The surface this antibody Fv covers on Spirosomataceae TsaE, a tRNA threonylcarbamoyladenosine biosynthesis protein, is made mostly of loops, with contributions from helices and a strand. Aromatic side chains lie there among polar and charged ones.

Target: MSAVADEIIRIGSKIPIWTFEGNLGAGKTTLIKILAKKLGIIDPISSPTFSYVNEYDHKIFHFDCYRLQSVEEALDFGLEEYLDSGKMCWVEWPQIIESIIPLPKLEIVIEHAQNFSRNISVKTIN

Starting design: VH: EVKLEESGGGLVQPGGSMKLSCAASGFTDNNLVINWVRQSPEKGLEWVAEILSKAMDGAIYYAESVKERFTILRDDSKSSVYLQMNSLRAEDTGIYYCSRIGPRLVGGKVKTTIVWGAGTTVTVSS VL: DIQMTQSPTSLSASVGETVTITCRTSENIDNDLTWYQQKQGKSPQVLVYNANKLADGVPSRFSGSGSGTQYSLKINSLQPEDFGTYYCQHMSKYPLTFGGGTKLEIK

Folding the sequences together gives this model.
Amino acid sequence: MSAVADEIIRIGSKIPIWTFEGNLGAGKTTLIKILAKKLGIIDPISSPTFSYVNEYDHKIFHFDCYRLQSVEEALDFGLEEYLDSGKMCWVEWPQIIESIIPLPKLEIVIEHAQNFSRNISVKTIN
Amino acid sequence: EVKLEESGGGLVQPGGSMKLSCAASGFTDNNLVINWVRQSPEKGLEWVAEILSKAMDGAIYYAESVKERFTILRDDSKSSVYLQMNSLRAEDTGIYYCSRIGPRLVGGKVKTTIVWGAGTTVTVSS
Amino acid sequence: DIQMTQSPTSLSASVGETVTITCRTSENIDNDLTWYQQKQGKSPQVLVYNANKLADGVPSRFSGSGSGTQYSLKINSLQPEDFGTYYCQHMSKYPLTFGGGTKLEIK
């Protein structure tokens, strides 16, 4: 994962919105911890599954949309304001809010494979 | 003011069936993400099942103790989630709660709120 | 399954005392831990989520701490209304297991 994280950072260096998709337990949070460490983030990284939004070092907003019901629920708590803030945004499970995610974005897809392998794809969406 | 209200509990014989309802009000949409949690004196609180939004393919996860006997059903037109319980056993006796873990904007900050119903009692006894 | 071990199982304390309840997990849960308070005859209510974030409306005398596999709930200056049962729960992976509970009695 460390080499993949370096490539993600290289590709996404000027893209503020990164989305993370993948199977449950595919390692999205693990990859996010590696990315944060490589970017010099000091604040502890934790899953925002329950908190919906975490902020790290006043630099990065980290969202987990897994349990959101709708894009309307996201709008009700002001998610669009975060996405428009100019800070880096890392969005786990972006499917529900796809209609409000600004472009360009970096799309990261992680799929669990047999024997602890992972398939990771990274692409810019314009 | 979101609210959840369980109903459908009562006395049932071992091997019997029962359907619990979780009715939601005050939500901006009817695509509910709901947990079922039960409580007994012997086990305390026990997670039973969770249903996710349609954007998450309506995925449903069950505790191993109820898997293949319990089924979550969602009726978005009625803002309701149901728990169909079959092949009931004495150890299924307890108070059944539905709950929603959701985001809320409070004083300009995103906070997590958890809405619980008051519970409905299921007694499995000869 | 992640096993959640709460201690103590029960606790008696006087008004004004400080108490600490612990929750130990069988594997790292990355602070994905919630503390609930349940008063007799009522449904549970959230106190702390994400290990250390205070839920809306919860008095500041409650605080959560910990990381990895060990977490604590601290109640400063215990009040009569703090009587009840306390549970921890993780949301790290399915099943979303609870601790066994800690019954807090006021002397």
């Amino acid at each position: 994962m460390s080499a993949v994280a370096d490539e993600i950072i290289r590709i996404g260096s000027k893209i503020p919105i990164w989305t993370f998709e993948g199977n449950l337990g595919a390692g999205k949070t693990t990859l996010i911890k590696i990315l944060a460490k490589k970017l010099g983030i000091i604040d502890p990284i934790s899953s925002p599954t329950f908190s919906y939004v975490n902020e790290y070092d006043h630099k990065i907003f980290h969202f987990d949309c897994y349990r959101l019901q709708s894009v309307e629920e996201a709008l009700d708590f002001g998610l669009e304001e975060y996405l428009d803030s100019g800070k880096m945004c890392w969005v786990e499970w972006p499917q529900i809010i796809e209609s409000i995610i600004p472009l360009p974005k970096l799309e990261i897809v992680i799929e669990h494979a047999q024997n602890f392998s992972r398939n990771i794809s990274v692409k810019t969406i314009n | 003011e979101v609210k959840l209200e369980e109903s459908g509990g009562g006395l049932v014989q071992p091997g019997g069936s029962m359907k619990l309802s979780c009715a939601a009000s005050g939500f901006t949409d009817n695509n509910l993400v709901i947990n079922w949690v039960r409580q007994s004196p012997e086990k305390g609180l026990e997670w039973v099942a969770e249903i996710l939004s349609k954007a998450m393919d309506g995925a449903i996860y069950y505790a191993e103790s109820v898997k293949e006997r319990f089924t979550i059903l969602r009726d978005d037109s009625k803002s309701s989630v149901y728990l169909q319980m079959n092949s009931l056993r004495a150890e299924d006796t307890g108070i059944y709660y539905c709950s929603r873990i959701g985001p809320r904007l409070v004083g300009g900050k995103v906070k997590t709120t958890i809405v619980w119903g008051a519970g409905t009692t299921v007694t499995v006894s000869s | 399954d992640i096993q959640m071990t709460q201690s103590p199982t029960s606790l008696s304390a006087s008004v004004g005392e400080t108490v600490t309840i612990t929750c130990r997990t069988s594997e790292n849960i990355d602070n994905d831990l919630t503390w609930y308070q349940q008063k007799q005859g009522k449904s549970p209510q959230v106190l702390v989520y994400n290990a250390n974030k205070l839920a809306d409306g919860v008095p500041s005398r409650f605080s959560g701490s910990g990381s990895g596999t060990q977490y604590s709930l601290k109640i400063n200056s215990l009040q009569p209304e703090d009587f009840g049962t306390y549970y921890c729960q993780h949301m790290s992976k399915y099943p979303l297991t609870f601790g066994g509970g800690t019954k807090l009695e006021i002397k």

The structures are computed, and every verdict on binding is a prediction from a modeled interface, not a measurement. Numbering is sequential along each chain. Antibody residues are marked heavy or light; all others belong to the target.

## Step 1: Heavy 101

Q: What does heavy I101L, in CDR-H3, do to the starting design?

A: It is predicted to weaken binding greatly. The isoleucine rests against target F50 and hydrogen-bonds through its backbone to Y52. With leucine, no reliable complex emerges. Since the two are isomers, side-chain shape probably matters here.

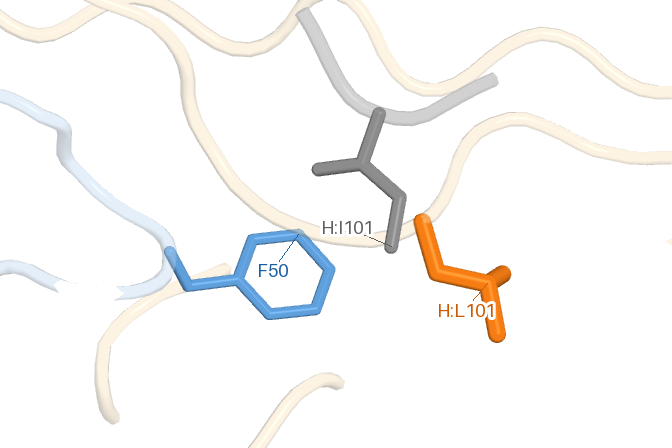
Heavy I101L laid onto the earlier design's pose, with the old side chain gray, the new one orange and target F50 blue. Dashes in these pictures mark polar contacts in a single prediction; the text goes by what most predictions agree on, which may be fewer bonds.

## Step 2: Heavy 56, 101 and 105

Q: How does heavy M56N + I101L + L105R fare?

A: It scores far below the starting design, which remains the current lead. The complex is too uncertain for contacts to be read. Heavy I101L did as badly alone, so this says little about its companions.

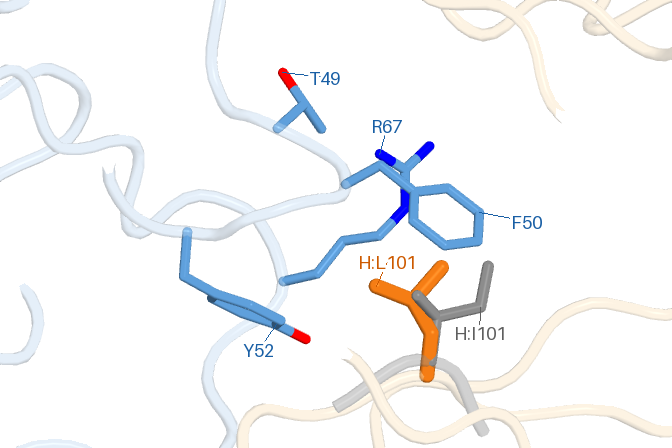
Heavy I101L beside target T49, F50, Y52 and R67.

## Step 3: Heavy 56 and 105, light 31

Q: And heavy M56N + heavy L105R + light N31Y?

A: This is expected to be a stronger binder, and it becomes the current lead. In CDR-H2, heavy 56 trades packing against Y66, W93 and I96 for a hydrogen bond to the Y66 backbone. In CDR-H3, heavy R105 keeps the leucine's contact with F77, adding a hydrogen bond to its backbone and a salt bridge to E81. Arginine's long stem and charged tip plausibly suit a ring beside an acid. In CDR-L1, light Y31 lies against S46, which the asparagine only grazes. Any of the three could be responsible.

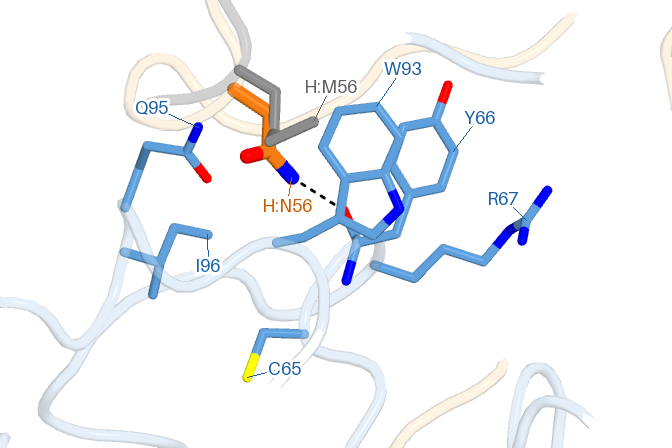
Heavy M56N near target Y66, W93, Q95 and I96.

## Step 4: Heavy 29

Q: What follows from heavy D29S, in CDR-H1?

A: The substitution is predicted to be neutral and is not kept. Aspartate hydrogen-bonds to Q69 and S70, which serine hardly reaches. Those bonds may be worth little, or new packing elsewhere, including heavy N56 against Y66, may compensate.

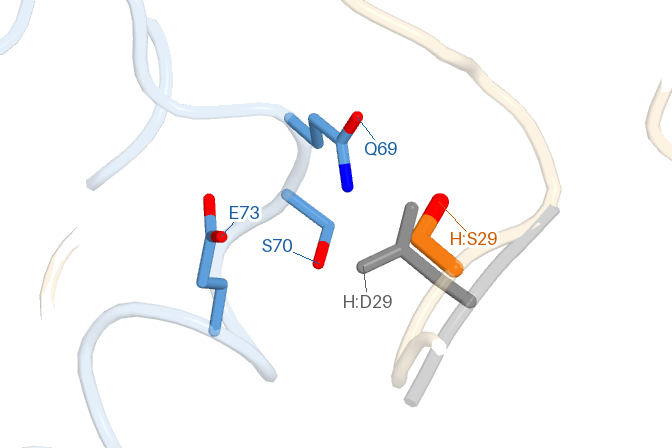
Heavy D29S with target Q69, S70 and E73.

## Step 5: Heavy 32, 52 and 101

Q: Where does heavy L32V + L52F + I101T land?

A: It scores far below the current lead, with no trustworthy binding geometry. Beforehand, heavy L32 skims Q69, heavy L52 leans on Y66, and the heavy I101 backbone bonds to Y52. The result fits a sensitivity at heavy 101, although the other substitutions may contribute.

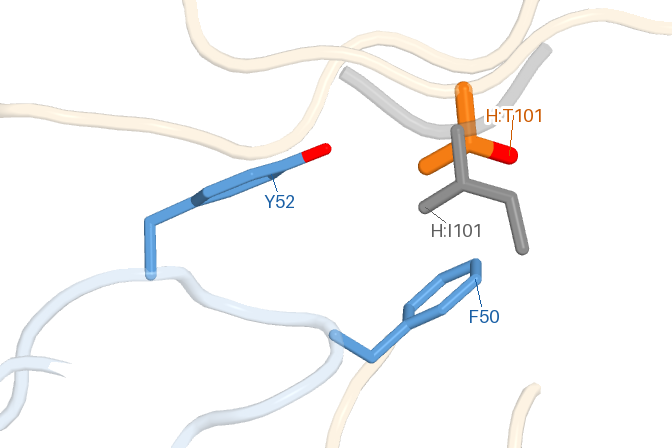
Heavy I101T next to target F50 and Y52.

## Step 6: Heavy 114

Q: What is the effect of heavy I114V, in CDR-H3?

A: It is predicted to boost binding and is carried forward. The isoleucine has had no steady target contact since step 3, whereas valine settles against F50. The smaller side chain may let that ring seat better. Elsewhere, light Y94 gains a hydrogen bond to R67, while light D32 loses its bond to T49.

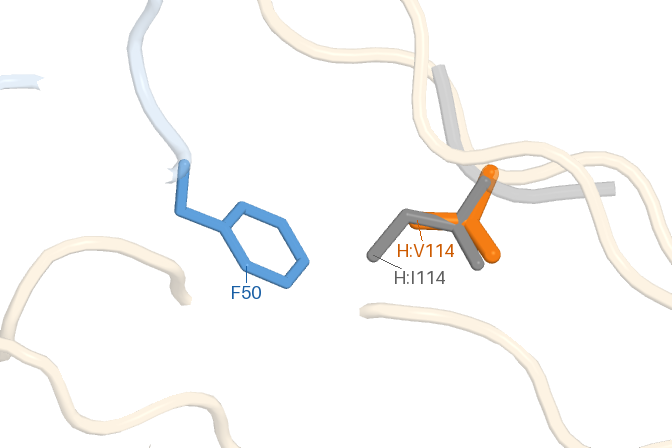
Heavy I114V beside target F50.

## Step 7: Heavy 29 and 100

Q: What happens with heavy D29I + R100E?

A: The pair is predicted to diminish binding sharply, and the variant cannot be placed reliably. In the current lead, heavy D29 bonds to S70, while heavy R100, in CDR-H3, hydrogen-bonds to Q69 and the R67 backbone and pairs with E73. Glutamate would probably repel E73, but neither substitution is tested alone.

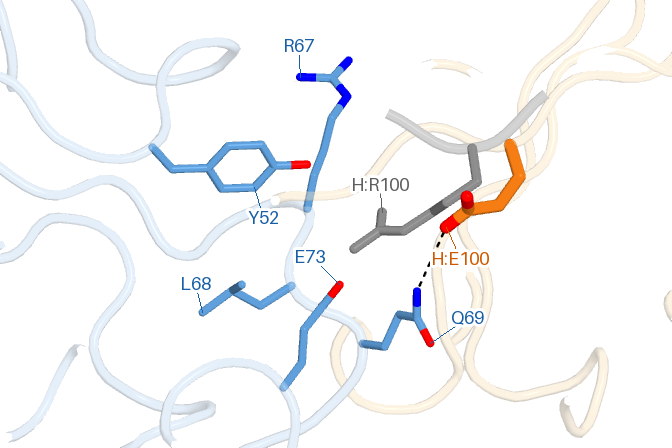
Heavy R100E among target Y52, R67, L68, Q69 and E73.

## Step 8: Light 33

Q: How about light L33V, in CDR-L1?

A: It scores about level with the current lead, which stays. Neither side chain makes a lasting contact with the target, which probably explains the indifference.

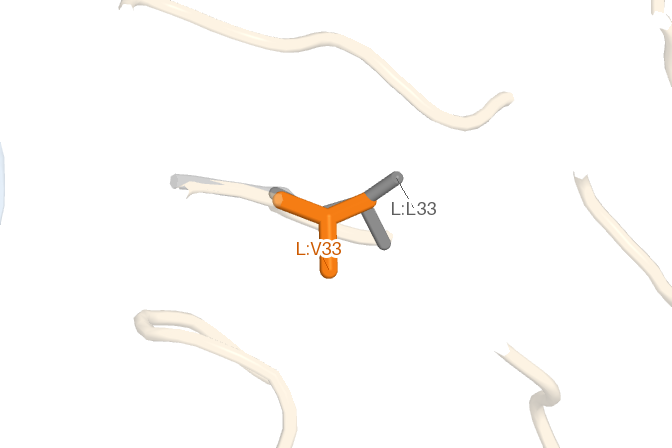
Light L33V, with no target residue close enough to be drawn.

## Step 9: Heavy 27 and 102

Q: What comes of heavy F27H + G102Y?

A: Predicted binding is essentially unchanged, and neither is adopted. Heavy 27, in CDR-H1, loses a faint contact with Q69. Heavy G102, in CDR-H3, brushes Y52, and even tyrosine only brushes Y52 and E73, so its ring apparently finds little to grip.

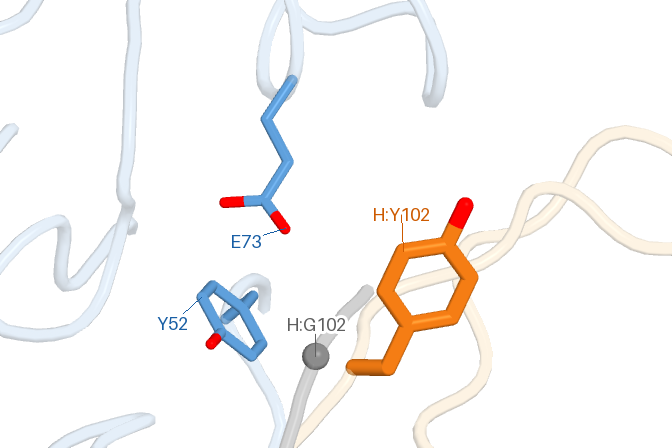
Heavy G102Y near target Y52 and E73.

## Step 10: Heavy 29 and 56

Q: How does heavy D29S + N56R compare?

A: It is predicted to strengthen binding, and both substitutions enter the current lead. Heavy S29 gives up the hydrogen bond to S70. Heavy R56 loses the asparagine's bond to the Y66 backbone but still lies against Y66, and now reaches W93 and hydrogen-bonds to Q95. Because heavy D29S alone is neutral on an earlier lead, the arginine is the likelier cause, perhaps by combining methionine-like packing with a polar tip.

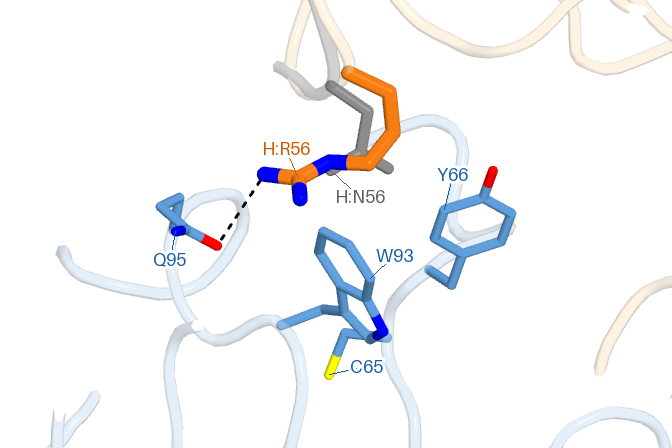
Heavy N56R with target C65, Y66, W93 and Q95.

## Step 11: Heavy 100

Q: What does heavy R100L do?

A: It is predicted to be strongly deleterious. Leucine still touches Q69, but the E73 salt bridge and the hydrogen bonds to Q69 and the R67 backbone disappear. Together with step 7, this suggests that the site needs positive charge and hydrogen-bond donors.

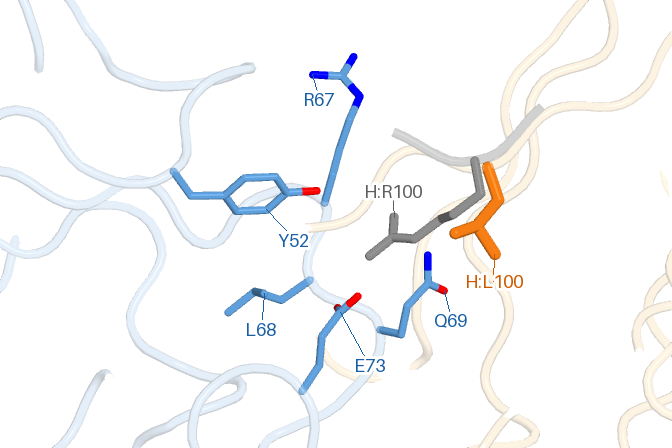
Heavy R100L amid target Y52, R67, L68, Q69 and E73.

## Step 12: Light 49

Q: And light Y49F, in the framework?

A: The variant is expected to be a weaker binder. Tyrosine sits against F50 and S51, while phenylalanine holds neither, and heavy V114 also slips off F50. The hydroxyl may help position the ring, though the contacts do not show how.

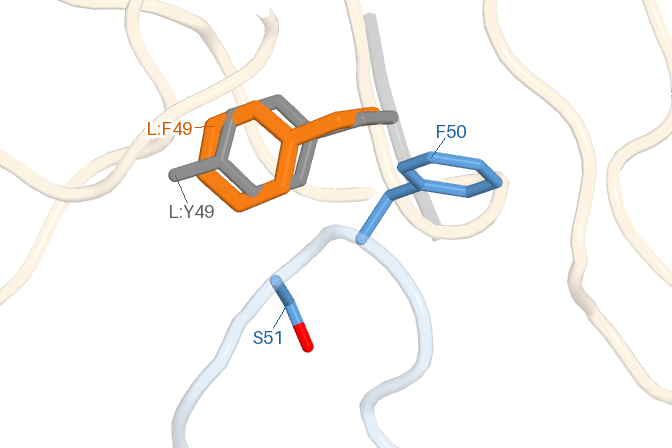
Light Y49F beside target F50 and S51.

## Step 13: Heavy 108 and 110, light 94

Q: What results from heavy G108R + heavy V110I + light Y94Q?

A: The combination scores far below the current lead. In CDR-H3, heavy R108 gains a backbone hydrogen bond to Y82, and heavy I110 preserves the valine's contacts with V53, F77 and Y82. In CDR-L3, light Q94 loses the tyrosine's packing against L24 and Y66 and its hydrogen bond to Y66. That loss is a plausible cause but is not isolated, and the bond from heavy R100 to Q69 also goes.

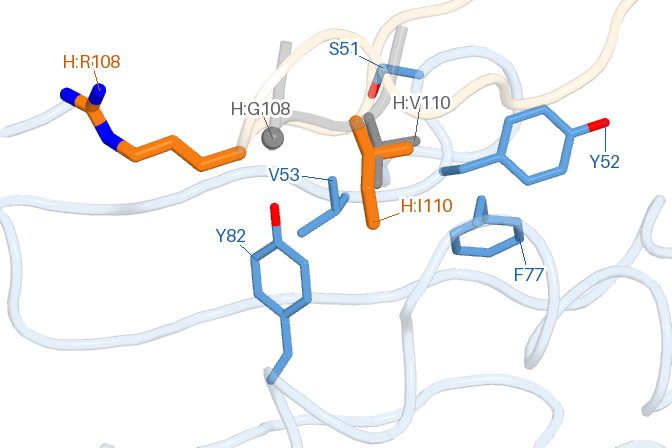
Heavy V110I + G108R near target V53, F77 and Y82.

## Step 14: Heavy 52, 104 and 109

Q: Where does heavy L52N + R104F + K109Y stand?

A: It is expected to be a much weaker binder, and it yields no dependable complex. In the current lead, heavy L52, in CDR-H2, presses on Y66, whereas heavy R104 and heavy K109, in CDR-H3, merely graze F77 and Y82, respectively. Lost packing or a reshaped loop could be responsible.

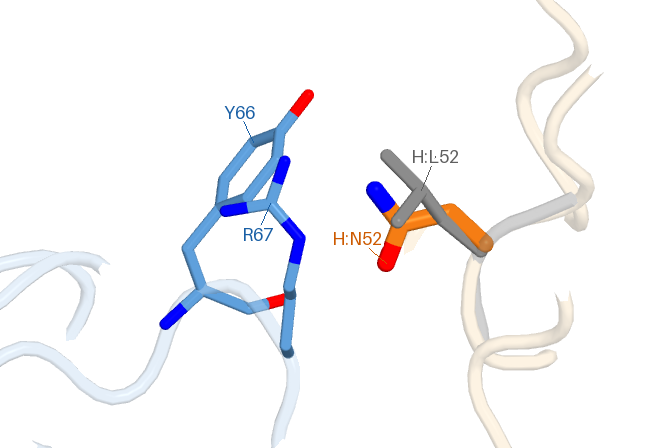
Heavy L52N laid onto the earlier design's pose, with target Y66 and R67.

## What the target wants

The best design is the lead from step 10, which scores far above the start. It carries heavy D29S + M56R + L105R + I114V and light N31Y.

Final design: VH: EVKLEESGGGLVQPGGSMKLSCAASGFTSNNLVINWVRQSPEKGLEWVAEILSKARDGAIYYAESVKERFTILRDDSKSSVYLQMNSLRAEDTGIYYCSRIGPRRVGGKVKTTVVWGAGTTVTVSS VL: DIQMTQSPTSLSASVGETVTITCRTSENIDYDLTWYQQKQGKSPQVLVYNANKLADGVPSRFSGSGSGTQYSLKINSLQPEDFGTYYCQHMSKYPLTFGGGTKLEIK

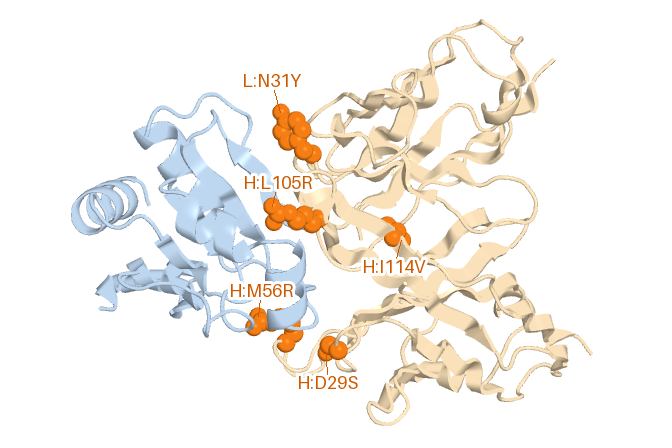
The final complex, with the target pale blue, the binder pale orange and side chains that differ from the start as orange spheres.

The predictions favor close packing around target F50, using beta-branched hydrophobes at heavy I101 and heavy V114 and a tyrosine at light 49. They favor arginine at heavy 100, facing Q69 and E73. Combined substitutions also support arginine at heavy 56 and heavy 105, where target rings adjoin Q95 and E81, and tyrosine at light 31. Less directly, they support keeping heavy L52 and light Y94 against Y66. Nonpolar heavy P103 and heavy V110 cover F77 in the model, though neither is tested alone.

Heavy 27, heavy 102 and light 33 tolerate the substitutions tried without predicted gain, as heavy 29 tolerates serine. The predictions argue against replacing heavy I101, removing the charge of heavy R100 or dropping the hydroxyl of light Y49. Around F50, even conservative substitutions shift predicted binding in either direction.